# Substitutions in an antibody Fv against a Corynebacterium glutaredoxin-like domain

The binder covered a stretch of β-sheet and adjoining loops on a glutaredoxin-like domain (DUF836) from Corynebacterium. This surface combined a hydrophobic patch, several aspartates and a loop bearing arginine and proline. All structures and outcomes were computed rather than measured, with each substitution judged by how its predicted interface was rated.

Target sequence: MSTYPVDPAQPANHADRPVTVTLLVRSTCGSCARVREQITPLCVDLHADLDVVDVDGETSLAVEFGDRVPVVLVDDEEVACWEIDDDELVDAVTAARAR

Starting Fv: VH: QVQLVQSGAEVKKPGSSVKVSCKASGGTFTSYIDHWVRQAPGQGLEWIGRIRVRFNATNYNQKFKGRATITADKSTSTAYMELSSLRSEDTAVYYCARSNLTGGGPFDYWGQGTLVTVSS VL: QIQLTQSPSSLSASVGDRVTITCSASSSIYYLYWYQQKPGKAPKAWIYYANNLQSGVPSRFSGSGSGTDYTLTISSLQPEDFATYYCQQYYNGLLTFGGGTKVEIK

Predicted starting complex, target first:
């Protein structure tokens, strides 16, 4: 049980709290499928849960986010819309874990 | 500090439905996940399902698909679990539980439990 | 769907004994939690992320494991440790409890 993550045989698990990545989408959104495919393997590598939510399931979500899908949230804080760089997602997940 | 207060005990006949409520007070959470867990007398804990209230997004244990419905009312900070087509095996204490943050645990906050008795 | 198998289902031990409870997952998991439950009460969060004690949990408790095999250990059993202990995992919106291990004090 190492408290410092320089040893690859000793993961820094005590600081590695669960993080949820939420992707807000709409069935009419062509780019939503692309972003989903982009971030899915990244979330697997980061051990982050990916939750894909259709904004049309709730009127308030459609009003708030519908024109900006796809929207990426990390622990319910918006990180990006329309597109996201891999490094932006990695940084956001890492920062959320450090809380 | 969040407190979860559940509705009172119920006695139900087989084939009927029950709807248990769970009202949150204290704390100022902008997003949370409400989980429902039951425990039959002398048995272990069994997860029924959860709702992400901000997104009205639910997931259910496969065992309860088609019978359990979890909902929430953001304006009253109250979650609900309805179980239909009740059988004697559904006799249990039903708990609501929440985490302080997103994710599936730990459950820092538990309701007091609601005993549901299914008998003819 | 990931299944958690706890062993033993019950045990009886003397004050001062070392007690070990296991939780085995049907496939590799990342986040495992332990709960203590006393009769008539709601469960209490006890250990999070496999090896971190919740606030107020005595240091005689420890957790370990990764992948599919996890343990909860009580180094010197005390009378107040009489309880049932449950493991729990969560992955992608779905949650599983182990069957529980009842610890009885002789």
């Amino acid at each position: 049980m190492s408290t410092y993550p320089v040893d690859p045989a000793q993961p820094a698990n005590h600081a590695d709290r669960p993080v949820t990545v939420t992707l807000l989408v709409r069935s009419t959104c062509g780019s939503c499928a692309r972003v989903r495919e982009q971030i899915t393997p990244l979330c697997v590598d980061l051990h982050a849960d990916l939750d894909v939510v259709d904004v049309d399931g709730e009127t308030s979500l459609a009003v708030e986010f519908g024109d900006r899908v796809p929207v990426v949230l990390v622990d319910d804080e918006e990180v990006a819309c329309w597109e996201i760089d891999d490094d932006e997602l990695v940084d956001a997940v890492t920062a959320a874990r450090a809380r | 500090q969040v407190q979860l207060v559940q509705s009172g005990a119920e006695v139900k006949k087989p084939g009927s439905s029950v709807k248990v409520s769970c009202k949150a007070s204290g704390g100022t959470f902008t997003s949370y996940i409400d989980h429902w867990v039951r425990q039959a007398p002398g048995q272990g804990l069994e997860w029924i399902g959860r709702i992400r209230v901000r997104f009205n997004a639910t997931n259910y244990n496969q065992k309860f698909k088609g019978r359990a419905t979890i909902t929430a009312d953001k304006s009253t900070s109250t979650a609900y679990m309805e179980l239909s087509s009740l059988r004697s095996e559904d006799t249990a204490v039903y708990y609501c539980a929440r985490s302080n943050l997103t994710g599936g645990g730990p459950f820092d906050y538990w309701g007091q439990g609601t005993l549901v008795t299914v008998s003819s | 769907q990931i299944q958690l198998t706890q062993s033993p289902s019950s045990l009886s031990a003397s004050v001062g004994d070392r007690v070990t409870i296991t939780c085995s997952a049907s496939s590799s998991i990342y986040y495992l939690y332990w709960y203590q439950q006393k009769p008539g009460k709601a469960p209490k969060a006890w250990i999070y992320y496999a090896n971190n004690l919740q606030s107020g949990v005595p240091s005689r408790f420890s957790g370990s494991g990764s992948g599919t095999d996890y343990t909860l250990t009580i180094s010197s059993l005390q009378p107040e440790d009489f309880a049932t202990y449950y493991c729990q995992q969560y992955y992608n919106g779905l949650l599983t409890f182990g069957g529980g291990t009842k610890v009885e004090i002789k």

Binder residues carry H: for the heavy chain or L: for the light chain, and target residues have no prefix. Numbering is sequential along each chain.

In the starting model, CDR-H2 set H:Phe55 on the hydrophobic patch and arginines beside Asp51 and Asp76. Light-chain tyrosines lay against Arg17, Pro18, His47 and Asp49. Each mutant was made from and compared with the best design so far, called the working design.

## H:leucine 101 to glutamate

H:Leu101, in CDR-H3, had no consistent contact with the target. The calculation favored glutamate, which entered the working design. H:Glu101 only grazed Arg17 and Pro18, while neighboring H:Thr102 gained a hydrogen bond to Thr20. A negative charge near Arg17 may have helped, as may a small adjustment of the loop.

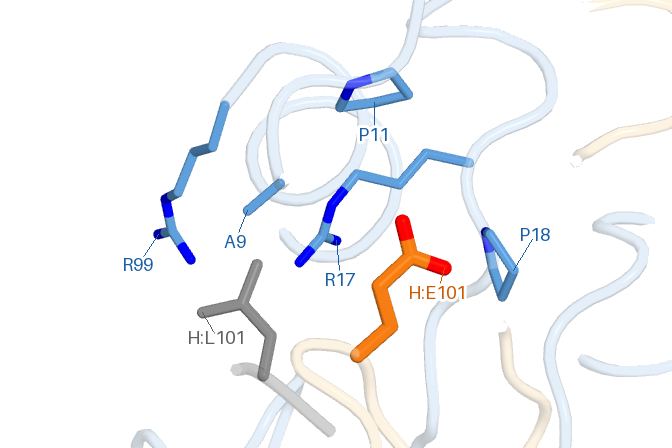
H:leucine 101 to glutamate near Arg17 and Pro18, with the old side chain gray, the new one orange and target residues blue. These views use one predicted model apiece and draw its polar contacts as dashes; the text follows the consensus of the predictions, so the two can differ.

## L:tyrosine 31 to asparagine and L:tyrosine 91 to histidine

L:Tyr31 of CDR-L1 rested on Arg17 and Pro18 and hydrogen-bonded to Arg97 and the His47 backbone. L:Tyr91 of CDR-L3 brushed Asp49. This pair of substitutions was disfavored. L:Asn31 kept only the Pro18 contact, L:His91 still brushed Asp49, and the binder shifted. Losing bulk against the target loop may have mattered, but the two effects could not be separated.

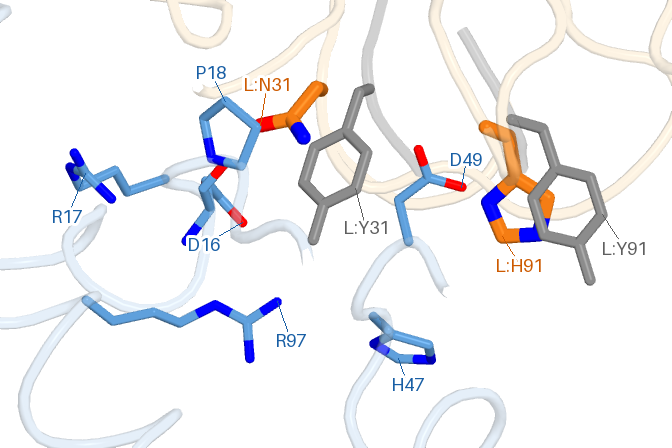
L:tyrosine 31 to asparagine and L:tyrosine 91 to histidine, with Arg17, Pro18, His47, Asp49 and Arg97.

## L:isoleucine 29 to tyrosine

In CDR-L1, L:Ile29 lacked a steady partner. Tyrosine was neither favored nor disfavored and was not kept. Its ring skimmed Pro11 and Ala12. Elsewhere, L:Tyr90 gained packing against Pro18 and H:Arg50 lost its salt bridge to Asp51, changes that perhaps offset each other.

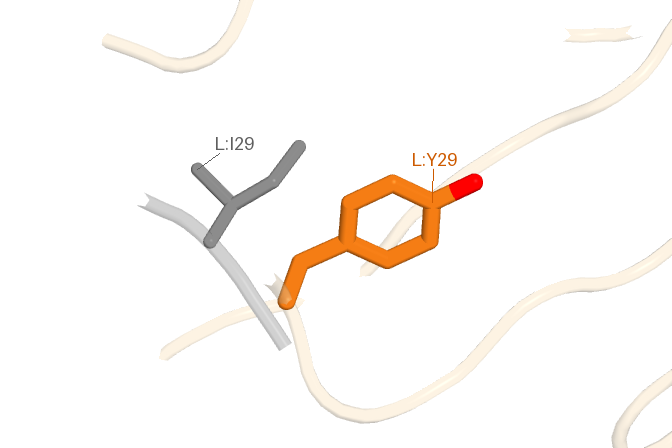
L:isoleucine 29 to tyrosine, with no target residue near enough to draw.

## L:tyrosine 49 to isoleucine

L:Tyr49 of CDR-L2 lay against Arg17 and Pro18. The calculation was indifferent to isoleucine, so tyrosine stayed. L:Ile49 met Ala15, Asp16 and Arg17, and H:Thr102 gained a backbone hydrogen bond to Thr20. A branched hydrocarbon apparently covered this loop about as well as a ring.

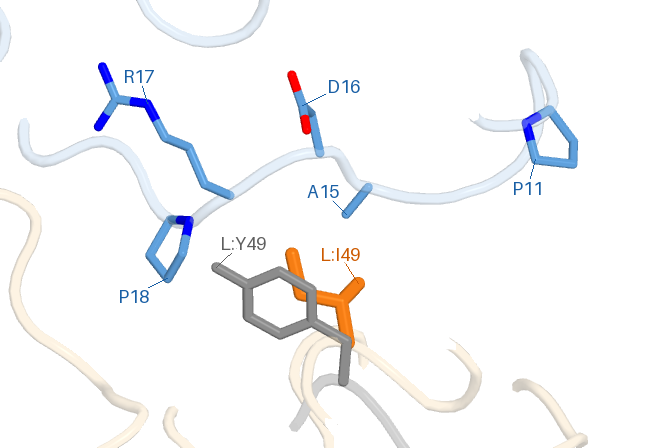
L:tyrosine 49 to isoleucine beside Ala15, Asp16, Arg17 and Pro18.

## H:alanine 57 to serine

H:Ala57, in CDR-H2, made only glancing contact with Val53. Serine was favored by the calculation and carried forward. It formed a hydrogen bond to Asp51, although H:Thr102 lost one to Thr20. The small hydroxyl probably gave the carboxylate another partner without crowding it.

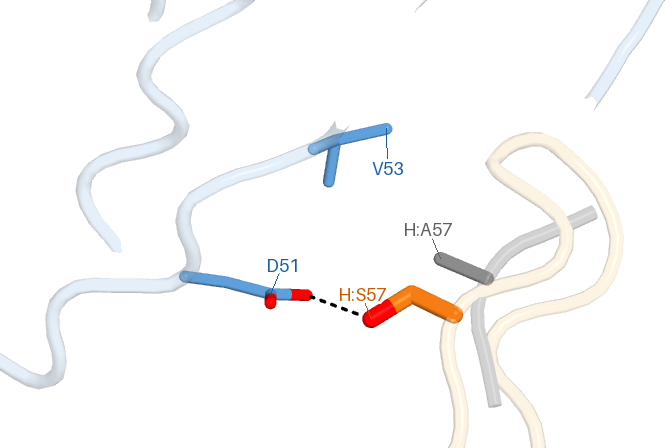
H:alanine 57 to serine beside Asp51 and Val53.

## H:serine 57 to glycine

The newly installed H:Ser57 donated a hydrogen bond to Asp51. Its replacement by glycine was strongly disfavored. H:Gly57 made no lasting contact, the binder moved, and H:Phe55 came away from Thr22. Removing the hydroxyl, together with added backbone flexibility, may have unsettled CDR-H2.

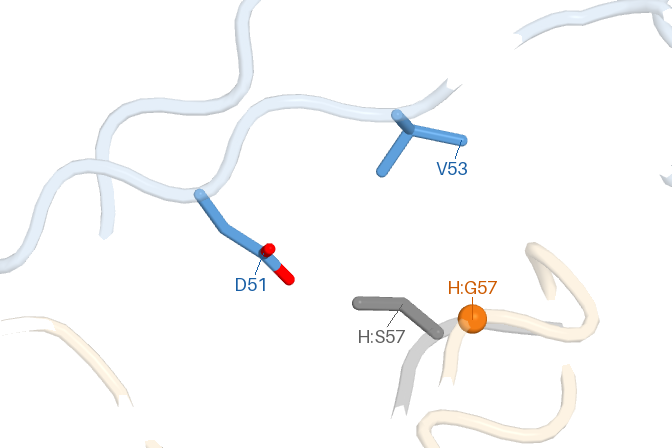
H:serine 57 to glycine, with Asp51 and Val53.

## H:arginine 52 to lysine and L:tyrosine 49 to alanine

H:Arg52 of CDR-H2 lay against Asp51, formed salt bridges to Asp51 and Asp76, and hydrogen-bonded to Thr22. L:Tyr49 covered Asp16, Arg17 and Pro18. The calculation heavily disfavored this mutant. H:Lys52 held only Asp51, L:Ala49 touched only Asp16, and the binder was displaced. Lysine keeps the charge but lacks arginine's broad guanidinium group, which can reach several partners. Either that loss or the reduced loop packing could have been responsible.

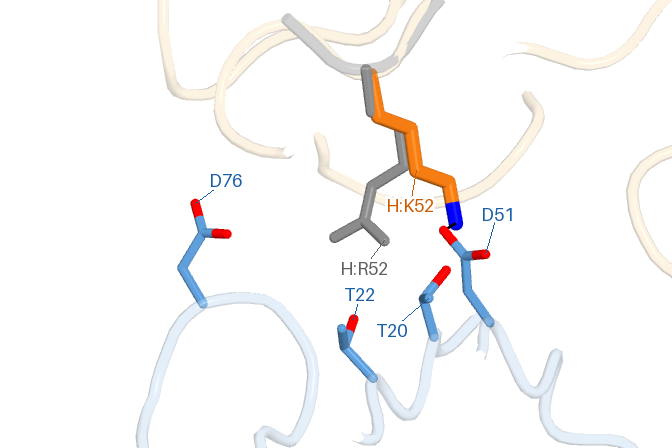
H:arginine 52 to lysine among Thr20, Thr22, Asp51 and Asp76.

## H:arginine 52 to lysine and L:tyrosine 30 to serine

H:Arg52 linked Thr22, Asp51 and Asp76, while L:Tyr30 of CDR-L1 touched Pro11 and His47 and hydrogen-bonded to the latter. This combination was also strongly disfavored. Lysine retained just the Asp51 salt bridge, L:Ser30 scarcely reached His14 and His47, and L:Gly93 lost its backbone hydrogen bond to Asp49. Lysine was the likeliest common cause in these two mutants, though it was never tested alone.

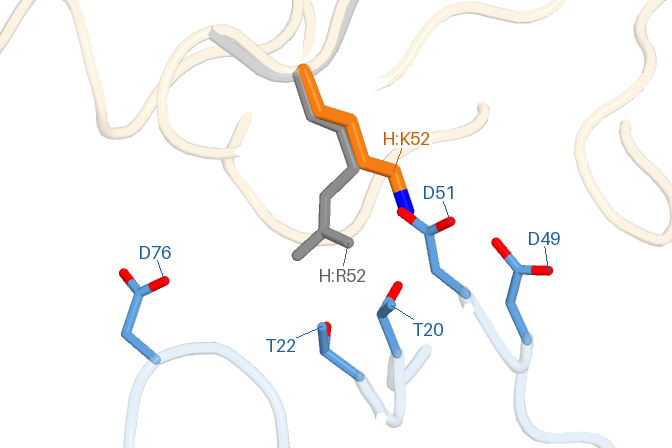
H:arginine 52 to lysine, with Thr22, Asp49, Asp51 and Asp76.

## H:phenylalanine 55 to serine

H:Phe55 nestled among Thr22, Leu24, Val53, Leu61, Leu73 and Asp76. Serine was disfavored by a wide margin, and the binder could no longer be placed reliably. A small polar side chain presumably left the largely hydrophobic patch uncovered.

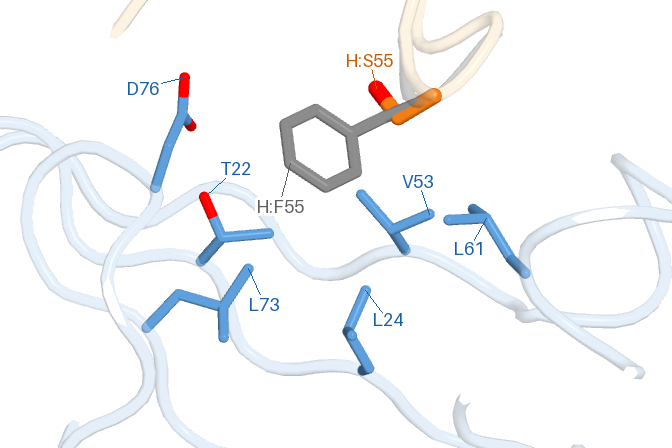
H:phenylalanine 55 to serine, overlaid on the earlier design's pose, with Leu24, Val53, Leu61 and Leu73.

## L:tyrosine 30 to threonine

L:Tyr30 leaned on Pro11 and His47, with a hydrogen bond to the histidine. Threonine left the outcome essentially unchanged and was not adopted. It had no stable contact, and hydrogen bonds from L:Tyr31 to His47 and from L:Gly93 to Asp49 disappeared. These interactions seemed dispensable, adding suspicion that H:Lys52 had driven the result when paired with L:Ser30.

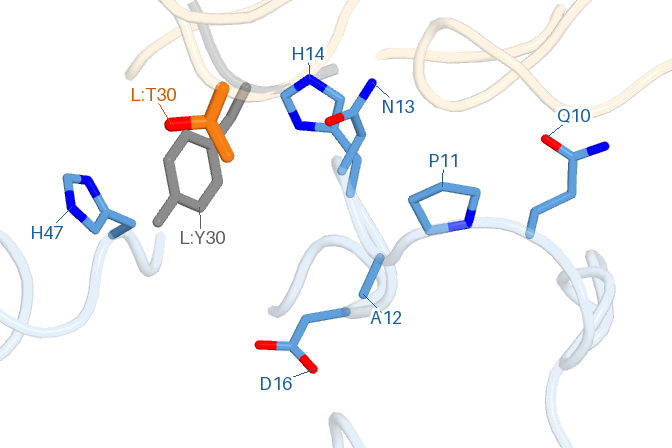
L:tyrosine 30 to threonine near Pro11, His14 and His47.

## L:tyrosine 31 to methionine

L:Tyr31 now sat on Pro18 and hydrogen-bonded to Arg97 and the His47 backbone. The calculation showed no clear preference, and tyrosine remained. Methionine preserved the packing without either hydrogen bond. Nonpolar contact therefore seemed sufficient here, and losing those bonds was unlikely to explain the earlier mutant containing L:Asn31.

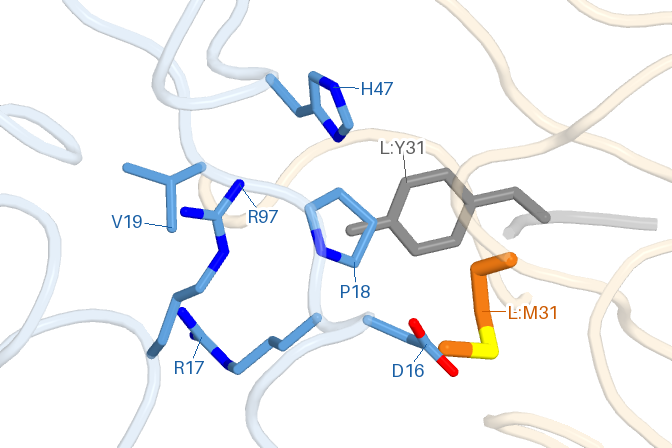
L:tyrosine 31 to methionine beside Pro18, His47 and Arg97.

## H:phenylalanine 55 to arginine

The H:Phe55 ring covered the patch around Leu24, Val53, Leu61 and Leu73. The calculation sharply disfavored arginine and gave no dependable arrangement of the complex. Although large, arginine probably could not bury its charge among these hydrocarbons, even with Asp76 nearby.

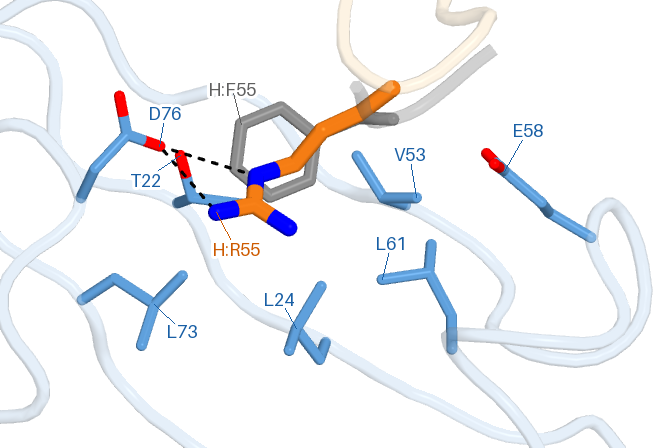
H:phenylalanine 55 to arginine, with Leu24, Val53, Leu61, Leu73 and Asp76.

## H:threonine 102 to leucine

H:Thr102 of CDR-H3 touched Pro18, and its backbone hydrogen-bonded to Thr20. Leucine came out about level with the working design and was set aside. It lay against Asp75 instead, suggesting that this position could trade contacts at little cost.

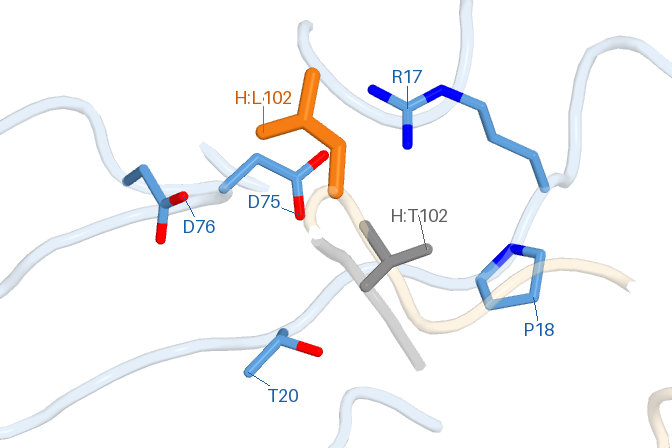
H:threonine 102 to leucine near Pro18, Thr20 and Asp75.

## H:serine 57 to glutamate

The hydroxyl of H:Ser57 was paired with Asp51. Glutamate proved strongly disfavored. It put a negative charge beside that aspartate, while H:Phe55 lost contact with Asp76 and L:Tyr90 lost both its packing and its hydrogen bond with Asp49. Repulsion and extra bulk likely disturbed the wider interface.

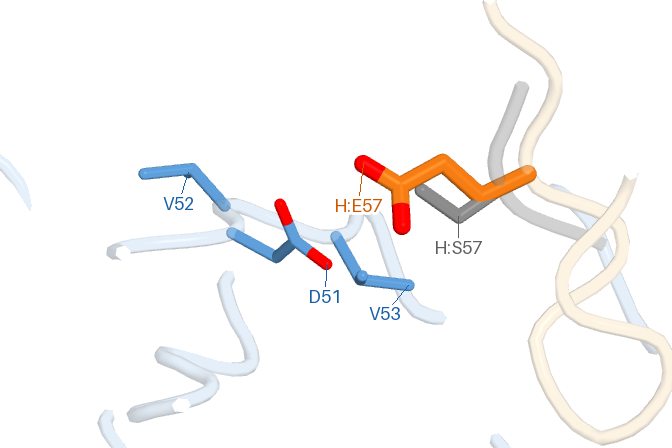
H:serine 57 to glutamate beside Asp51, Val52 and Val53.

## H:phenylalanine 55 to valine

H:Phe55 spanned the hydrophobic patch and reached Thr22 and Asp76. The calculation disfavored valine, though less severely than serine or arginine. H:Val55 only grazed Val53, Leu61 and Leu73, and hydrogen bonds from H:Arg54 to the Asp76 backbone and from L:Gly93 to Asp49 were lost. Together, the three replacements suggested a need for both size and nonpolar character.

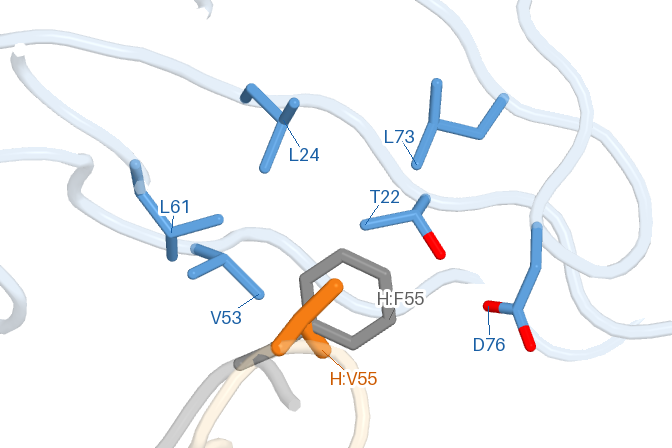
H:phenylalanine 55 to valine among Leu24, Val53, Leu61 and Leu73.

## L:isoleucine 29 to tyrosine and L:glycine 93 to lysine

L:Ile29 still had no regular contact, and L:Gly93 of CDR-L3 hydrogen-bonded through its backbone to Asp49. The pair was favored, and both substitutions joined the working design.

L:Tyr29 settled against His14 and His47, while L:Lys93 lay along Asp49 and hydrogen-bonded to the Leu50 backbone. New hydrogen bonds joined the L:Ser28 backbone to His14 and L:Asn52 to the Asp7 backbone, and L:Tyr90 reached Pro18. His47 lost its packing with L:Tyr30 and its bond to L:Tyr31. Since L:Tyr29 alone had been neutral, lysine on this acidic surface was a plausible contributor. However, that test used an earlier working design, and the tyrosine now sat differently, so both may have helped.

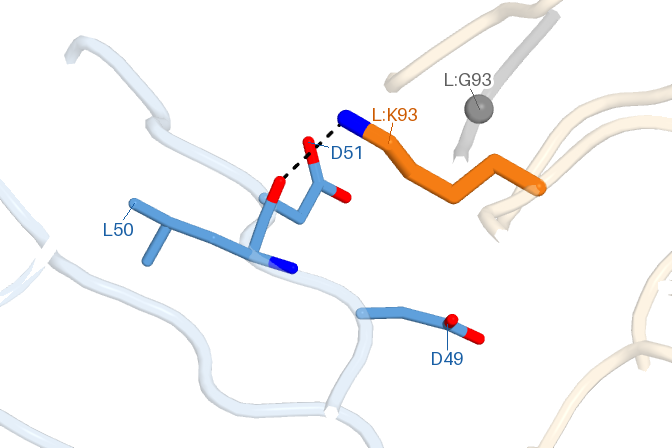
L:glycine 93 to lysine beside Asp49, Leu50 and Asp51.

## The resulting design

The best design combined H:leucine 101 to glutamate, H:alanine 57 to serine, L:isoleucine 29 to tyrosine and L:glycine 93 to lysine. The calculation strongly favored it over the start, and its interface was confidently predicted. In that model, CDR-H3 and residues in and around CDR-L2 also engaged the target's N-terminal segment, notably Tyr4, and framework H:Lys74 formed a salt bridge with Glu58.

Final Fv: VH: QVQLVQSGAEVKKPGSSVKVSCKASGGTFTSYIDHWVRQAPGQGLEWIGRIRVRFNSTNYNQKFKGRATITADKSTSTAYMELSSLRSEDTAVYYCARSNETGGGPFDYWGQGTLVTVSS VL: QIQLTQSPSSLSASVGDRVTITCSASSSYYYLYWYQQKPGKAPKAWIYYANNLQSGVPSRFSGSGSGTDYTLTISSLQPEDFATYYCQQYYNKLLTFGGGTKVEIK

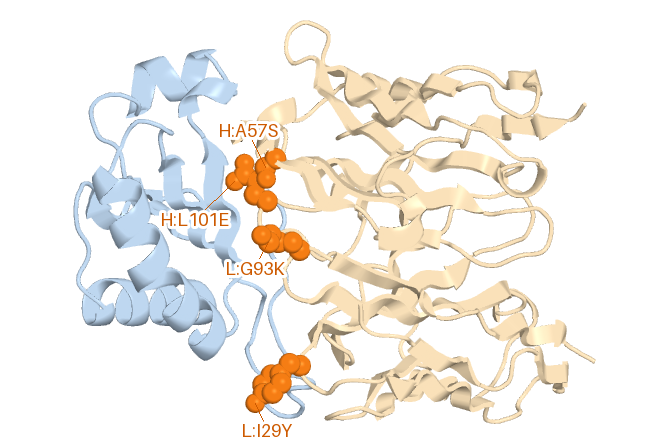
The whole final complex, with the target pale blue, the binder pale orange and side chains that differ from the start as orange spheres.

## What this target wants from a binder

The predictions favored an interface anchored by CDR-H2. They preferred a large nonpolar ring, H:Phe55, over Leu24, Val53, Leu61 and Leu73, and a small hydrogen-bond donor, H:Ser57, beside Asp51. They probably also depended on H:Arg52 linking Thr22, Asp51 and Asp76.

Around that core, they favored acidic H:Glu101 near Arg17, and aromatic L:Tyr29 together with basic L:Lys93. L:Tyr31 and L:Tyr49 each accepted another sizeable nonpolar side chain, while L:Tyr30 and H:Thr102 each tolerated a single substitution without gain.

The predicted changes to avoid were shrinking H:Phe55 or making it polar or charged, replacing H:Ser57 with glycine or an acidic residue, and, on the evidence of paired substitutions, treating lysine as equivalent to H:Arg52.